Scientist: What surface does this nanobody cover on its target, a glycosyltransferase from Eubacteriales?
Target sequence: MTNKEKNFASAVVYIHNAENRVEIFLTTIMEVMEENFEHSEIICVNDSSDDNSLNLIKKVSVLASTTSISVINMSYFHGLELSMNAGVDMSIGDFVFEFDNTYVSASKDGV
Starting nanobody, numbered sequentially rather than by an antibody scheme: EVQLVESGGGLVQAGGSLRLSCVASGIDVEKRLIAWYRQPPGNERDWVATIYKEKIVYADSVKGRFTVSRDNAKNTLYLQMNSLEPEDTATYYCWDSRSQIWGQGTLVTVSS

Here is the predicted structure of the unmutated complex.
């Protein structure tokens, strides 16, 4: 039984120096997107991180199955608003979900 | 609730093999991103391998020696460890990314 939404969904995620959060956040979003949408993408806007954030984004991206994970690297720090504008401009989804940060509340019961 | 239970650890000589199991409940291992980690004595946890659906990725230090597999009917992941070296000595954990739950771990000791 398939309950997946058929419209294309884009998630746009702001990332700046989030090495302690980004892996869990992205894997959670990836799982949720792949459970709920037939077509989806995650666009990570890396706002000039100088920690391990980019490497962790790449680690998650190779695990993606039906969603695509891509990265926009800002050449210098732009802040949330300009970075998210760039991310939304690159999105192709009928629905666009914007994530201003990479914090996740863990669910012990699953989804 | 999510529970992960590792087993199969033990003492093995260098060059030997061992197979670890991670039995899950409260989740469907077929649909979850689950990873193996290990914690050498006195050190931080190191990532070993991750499985998600049909994708498996390995840390460089174990590529070619370790293999992850899944038995969906038993809701179980396996870590086949071949060509073991003393540096592989660690407590091995499985981890469910979404719930952030760890198993209790199983100790592997590789003697020279």
């Amino acid at each position: 039984m398939t309950n997946k939404e058929k419209n294309f969904a884009s998630a746009v995620v702001y990332i700046h120096n989030a090495e302690n959060r980004v892996e869990i956040f992205l894997t959670t979003i990836m799982e949720v997107m792949e459970e709920n949408f037939e077509h989806s993408e995650i666009i990570c806007v890396n706002d000039s991180s100088d920690d391990n954030s980019l490497n962790l984004i790449k680690k998650v991206s190779v695990l993606a199955s039906t969603t695509s994970i891509s990265v926009i690297n800002m050449s210098y720090f732009h802040g949330l608003e300009l970075s998210m504008n760039a991310g939304v401009d690159m999105s192709i989804g009928d629905f666009v979900f914007e994530f201003d940060n990479t914090y996740v509340s863990a669910s012990k019961d699953g989804v | 609730e999510v529970q992960l239970v590792e087993s199969g650890g033990g003492l093995v000589q260098a060059g030997g093999s061992l197979r670890l199991s991670c039995v899950a409940s409260g989740i469907d291992v077929e649909k979850r991103l689950i990873a193996w980690y290990r914690q050498p004595p006195g050190n931080e946890r190191d990532w070993v391998a991750t499985i998600y659906k049909e994708k498996i990725v390995y840390a460089d230090s174990v590529k070619g020696r370790f293999t992850v597999s899944r038995d969906n009917a038993k809701n179980t992941l396996y870590l086949q460890m071949n060509s073991l070296e003393p540096e592989d000595t660690a407590t091995y954990y499985c981890w469910d990314s979404r719930s952030q739950i760890w198993g209790q771990g199983t100790l592997v000791t590789v003697s020279s």

Colleague: A mostly helical face, with acidic E31, E34 and E35 near nonpolar I24, M30 and L63. Every structure and binding effect here is computed, not measured.

Scientist: The binder's Y52 lies against target M30, E31 and E34, hydrogen-bonding to E34, while its R98 forms salt bridges with E31 and E35. In the model, do Y52->W and R98->K together tighten or loosen the complex?

Colleague: They loosen it greatly. No reliable pose emerges, so I can't separate their effects.

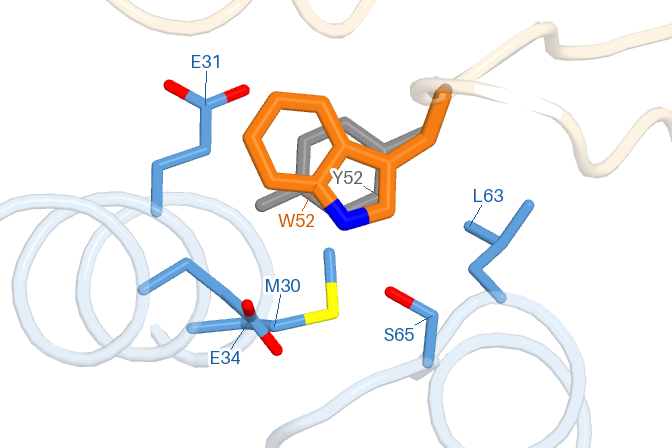
Y52->W near target M30, E31 and E34, with the old side chain gray, the new one orange and target residues blue. Here and below, any dashes link polar atoms that lie close in one sampled model; the text counts only contacts that most of the models share.

Scientist: Binder E54 hydrogen-bonds to target S65, V57 rests on L63, and S97 hydrogen-bonds to T27. With E54->D, V57->I, S97->D and R98->K, is predicted binding tightened or loosened?

Colleague: Much loosened, by the look of it, with no dependable placement. An aspartate at 97 might be repelled by the nearby acids, but this variant doesn't isolate it.

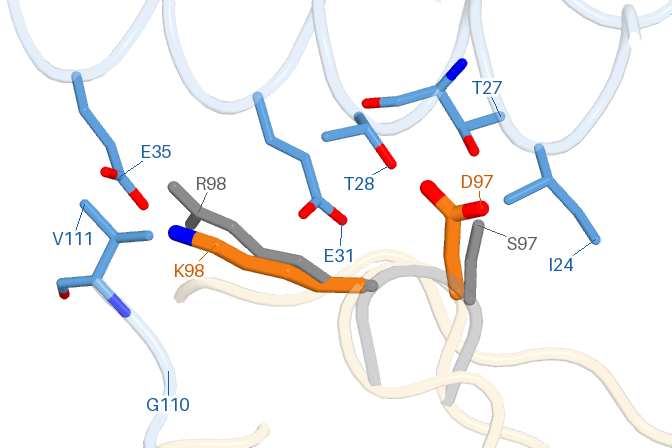
R98->K and S97->D overlaid on the earlier pose, near target T27, E31 and E35.

Scientist: Binder L33 touches target T27 and makes a backbone hydrogen bond with E31, while K53 pairs with E34. Should I prioritize L33->D with K53->Y?

Colleague: No, predicted binding falls sharply and the pose becomes uncertain. Adding an acid and removing a base plausibly suits this acidic patch poorly.

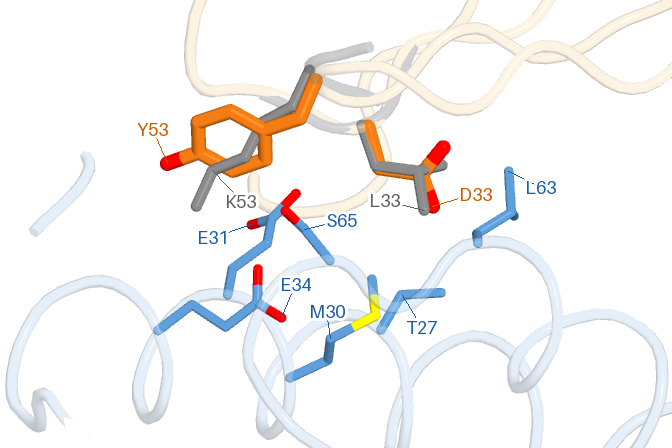
L33->D and K53->Y overlaid on the earlier pose, near target T27, E31 and E34.

Scientist: The binder's Q100 sits against target I24. What does Q100->K do to the modelled complex?

Colleague: It loosens it severely, leaving no trustworthy pose. Perhaps a charge is unwelcome beside that nonpolar side chain.

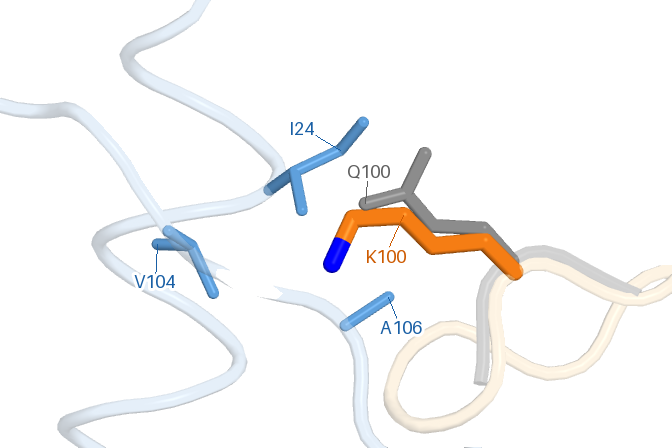
Q100->K overlaid on the earlier pose, near target I24 and V104.

Scientist: With R98->K alone, changing the arginine that bridges target E31 and E35, is binding tightened or loosened?

Colleague: Greatly loosened in the prediction, with no settled pose. Lysine keeps the charge, but this starting interface may need arginine's broader hydrogen-bonding group. That could also account for the earlier variants containing it.

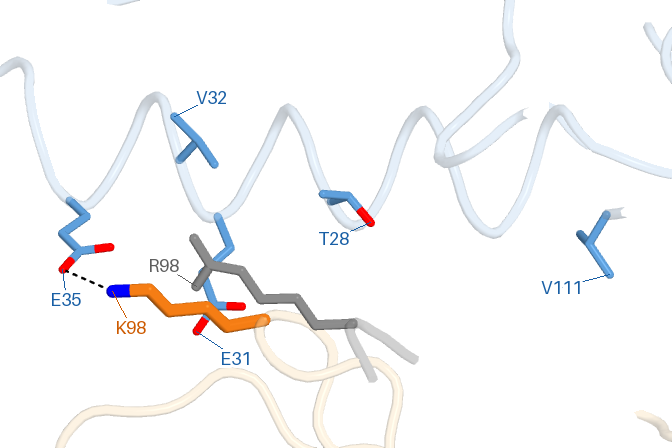
R98->K near target E31 and E35.

Scientist: Binder T50 and K55 both touch target L63, and K55 hydrogen-bonds to the A64 backbone. Should I prioritize T50->D and K55->G, combined with L33->F by T27 and E54->M by S65?

Colleague: No, computed binding drops steeply, and the binder finds no convincing position. Putting a charge beside L63 and removing the lysine are both possible causes.

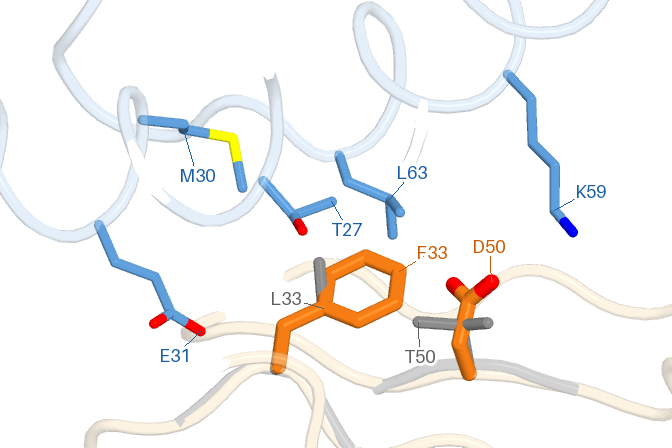
L33->F and T50->D overlaid on the earlier pose, near target T27, E31 and L63.

Scientist: Do T50->P, at the contact with target L63, and E54->I, at the hydrogen bond to S65, tighten or loosen the modelled complex?

Colleague: They loosen it greatly, and the pose is unreliable. Proline may distort the binder's strand, and isoleucine's side chain can't hydrogen-bond.

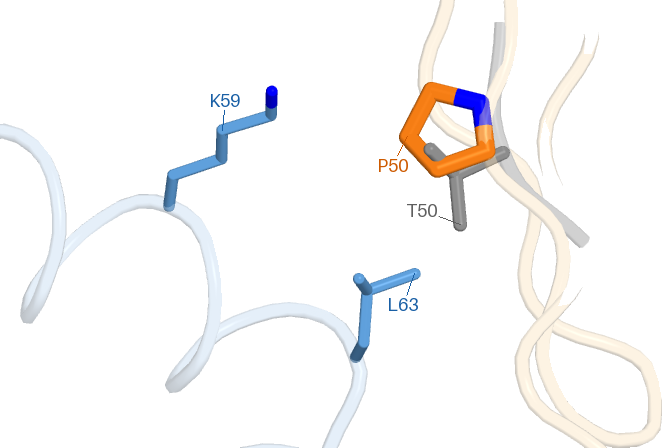
T50->P overlaid on the earlier pose, near target K59 and L63.

Scientist: Take L33->I by target T27, Y52->L by M30, E31 and E34, V57->A by L63, and S99->D, where the serine only grazes A106 and S107. Is binding tightened or loosened?

Colleague: Much loosened, going by the model, which can't place the binder with confidence. Losing the ring at 52 and shrinking 57 may remove too much packing.

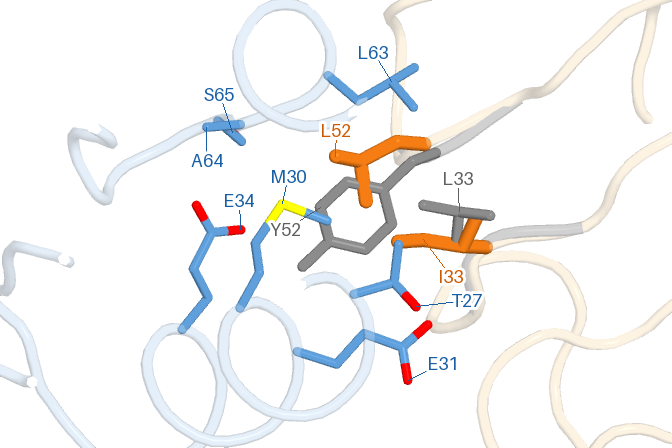
Y52->L and L33->I overlaid on the earlier pose, near target T27, M30 and E34.

Scientist: Should I prioritize V57->I alone, where the binder's valine rests on target L63?

Colleague: Yes, predicted binding rises. Isoleucine reaches target K59 and V62 as well as L63, and binder Y52 now touches L63 too. The extra carbon probably fills out this nonpolar patch. This becomes the best design so far, and the next variant builds on it.

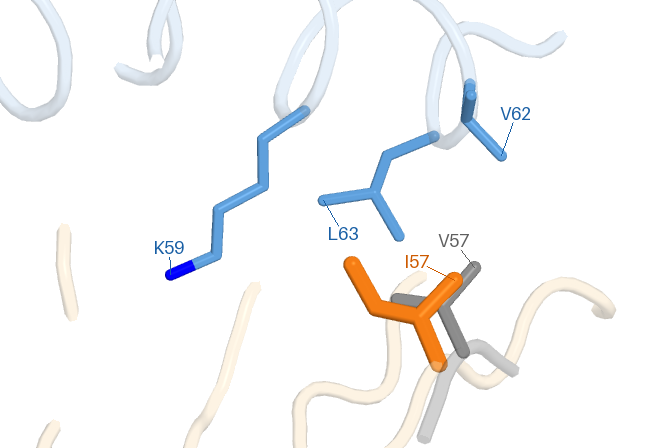
V57->I near target K59, V62 and L63.

Scientist: Binder L33 still contacts target T27 and E31, and Y52 covers M30, E31, E34 and L63. In the model, do L33->A and Y52->W tighten or loosen the complex?

Colleague: They tighten it, and both carry forward. A33 hardly reaches the target, while W52 lies against M30, E31 and L63 and keeps the hydrogen bond to E34. The pose shifts: binder framework residue Y37 meets target E23 and I24, and E44 hydrogen-bonds to N20, while S97 loses its bond to T27 and R98 its bridge to E35. The smaller residue may make room for the larger ring, though neither is tested alone.

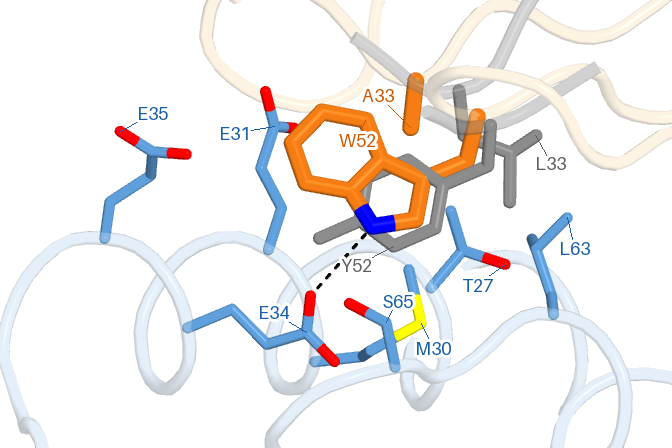
Y52->W and L33->A near target T27, M30, E31 and E34.

Scientist: Binder R98 now just rests against target E31. With R98->K here, is binding tightened or loosened?

Colleague: Loosened, by the look of the prediction. Yet K98 gains a salt bridge to E35 and a backbone hydrogen bond with E31, and binder W47 bonds to target E23. These contacts don't explain the decline.

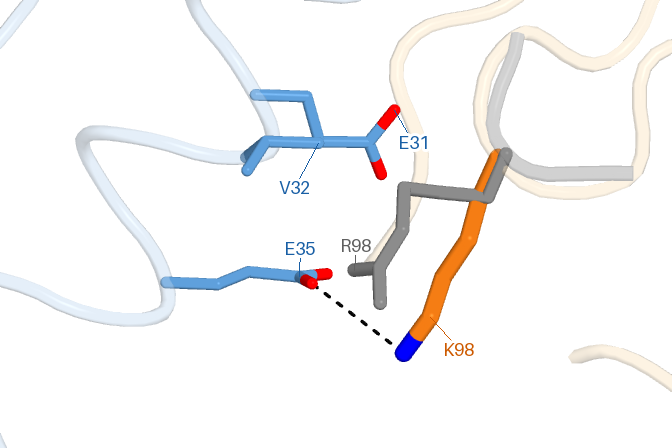
R98->K near target E31, V32 and E35.

Scientist: Should I prioritize R98->Y at that same contact with E31?

Colleague: No, predicted binding falls a long way, with no credible pose. A bulky, uncharged ring probably suits these glutamates poorly.

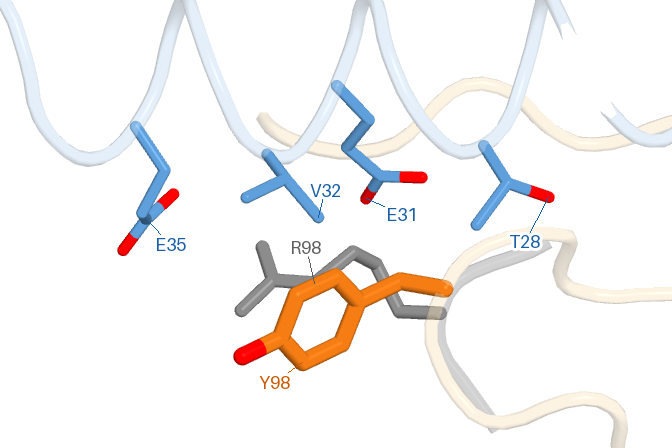
R98->Y near target T28, E31 and E35.

Scientist: Binder K55 lies along target L63 and hydrogen-bonds to the backbone of V62 and A64. Does K55->G tighten or loosen the modelled complex?

Colleague: It loosens it greatly, and no clear pose remains. Lysine's amine likely grips backbone oxygens at the helix end while its carbon chain covers L63, and glycine can do neither.

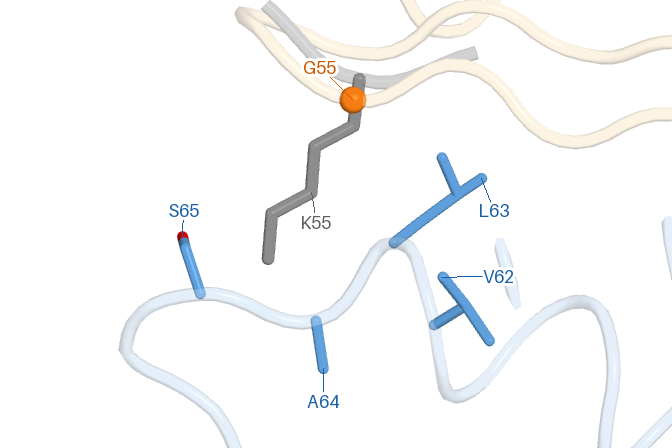
K55->G near target V62, L63 and A64.

Scientist: Binder A33 only brushes target T27 and E31, while W52 contacts M30, E31, E34 and L63. With A33->L and W52->I, is binding tightened or loosened?

Colleague: Far looser in the prediction, with no reliable placement. Leucine at 33 is tolerated in earlier designs, so I suspect the loss of the ring and its hydrogen bond.

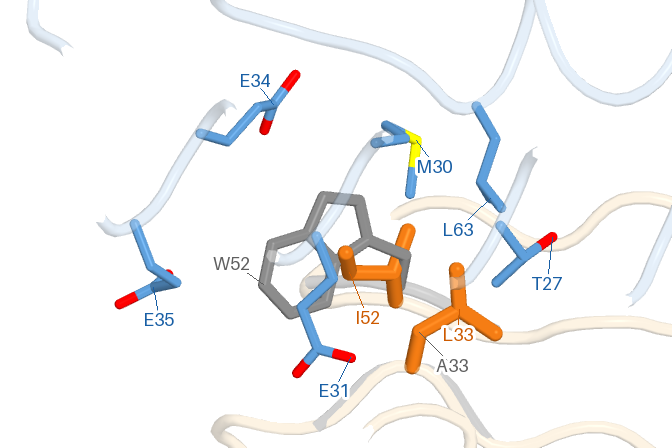
W52->I and A33->L overlaid on the earlier pose, near target T27, M30 and E34.

Scientist: Should I prioritize A33->L and W52->Y at those same contacts, plus R98->K by target E31 and E54->G, where the glutamate now has no steady partner?

Colleague: No, predicted binding falls. L33 touches T27, Y52 keeps the tryptophan's contacts, and G54 stays unengaged. K98 again bonds to E31 and E35, and W47 to E23, but binder W95 loses target T27 and Q100 loses V104. That lost packing may matter, though no single mutation can be blamed.

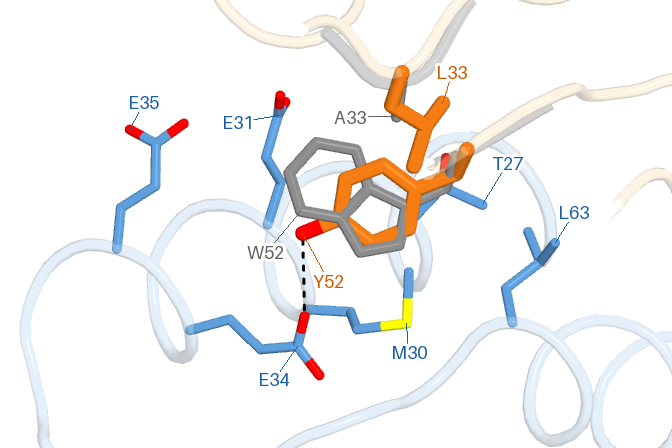
W52->Y and A33->L near target T27, M30, E31 and E34.

Scientist: The binder's E30 and I34 have no lasting target contact, its I56 skims L63, and R98 rests on E31. In the model, do E30->S, I34->L, I56->T and R98->K tighten or loosen the complex?

Colleague: They tighten it, so all are kept. K98 bridges to target E35, and both K98 and A33 make backbone hydrogen bonds with E31. S30 and L34 remain out of steady contact, and T56 still only skims L63. Since R98->K alone is unfavorable, its companions may help indirectly, by adjusting the loops or removing negative charge.

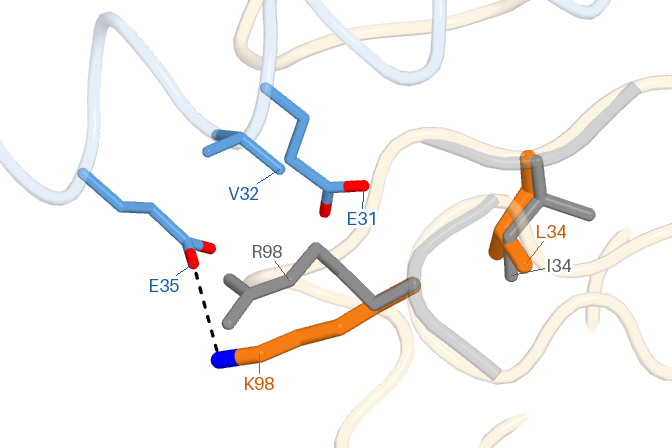
R98->K and I34->L with target E31, V32 and E35.

Scientist: Which design is best overall?

Colleague: That last variant, predicted to bind far better than the start, with a confident interface. It carries E30->S, L33->A, I34->L, Y52->W, I56->T, V57->I and R98->K.
Final sequence: EVQLVESGGGLVQAGGSLRLSCVASGIDVSKRALAWYRQPPGNERDWVATIWKEKTIYADSVKGRFTVSRDNAKNTLYLQMNSLEPEDTATYYCWDSKSQIWGQGTLVTVSS

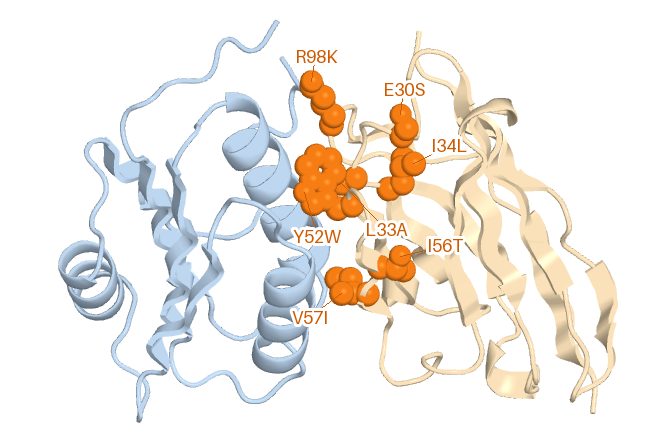
The whole final complex, with the target pale blue, the binder pale orange and side chains that differ from the start as orange spheres.

Scientist: So what does this target want from a binder?

Colleague: The predictions favor nonpolar packing around target L63, with isoleucine at binder position 57, and a lysine at 55 to reach the neighboring backbone. At 52 they favor an aromatic ring that covers M30 and hydrogen-bonds to E34, preferably tryptophan paired with alanine at 33. Positive side chains at binder 53 and 98 meet target E34 and E35, although lysine at 98 comes out ahead only alongside the changes at 30, 34 and 56. Binder Y37, W95 and W102 cover target I24, and W47 lies against E23, L56 and K59.

They disfavor glycine at binder 55, tyrosine at 98 and lysine at 100. Aliphatic residues at 52 and added acids facing the target's glutamates also look unfavorable, though that evidence comes only from combined mutations.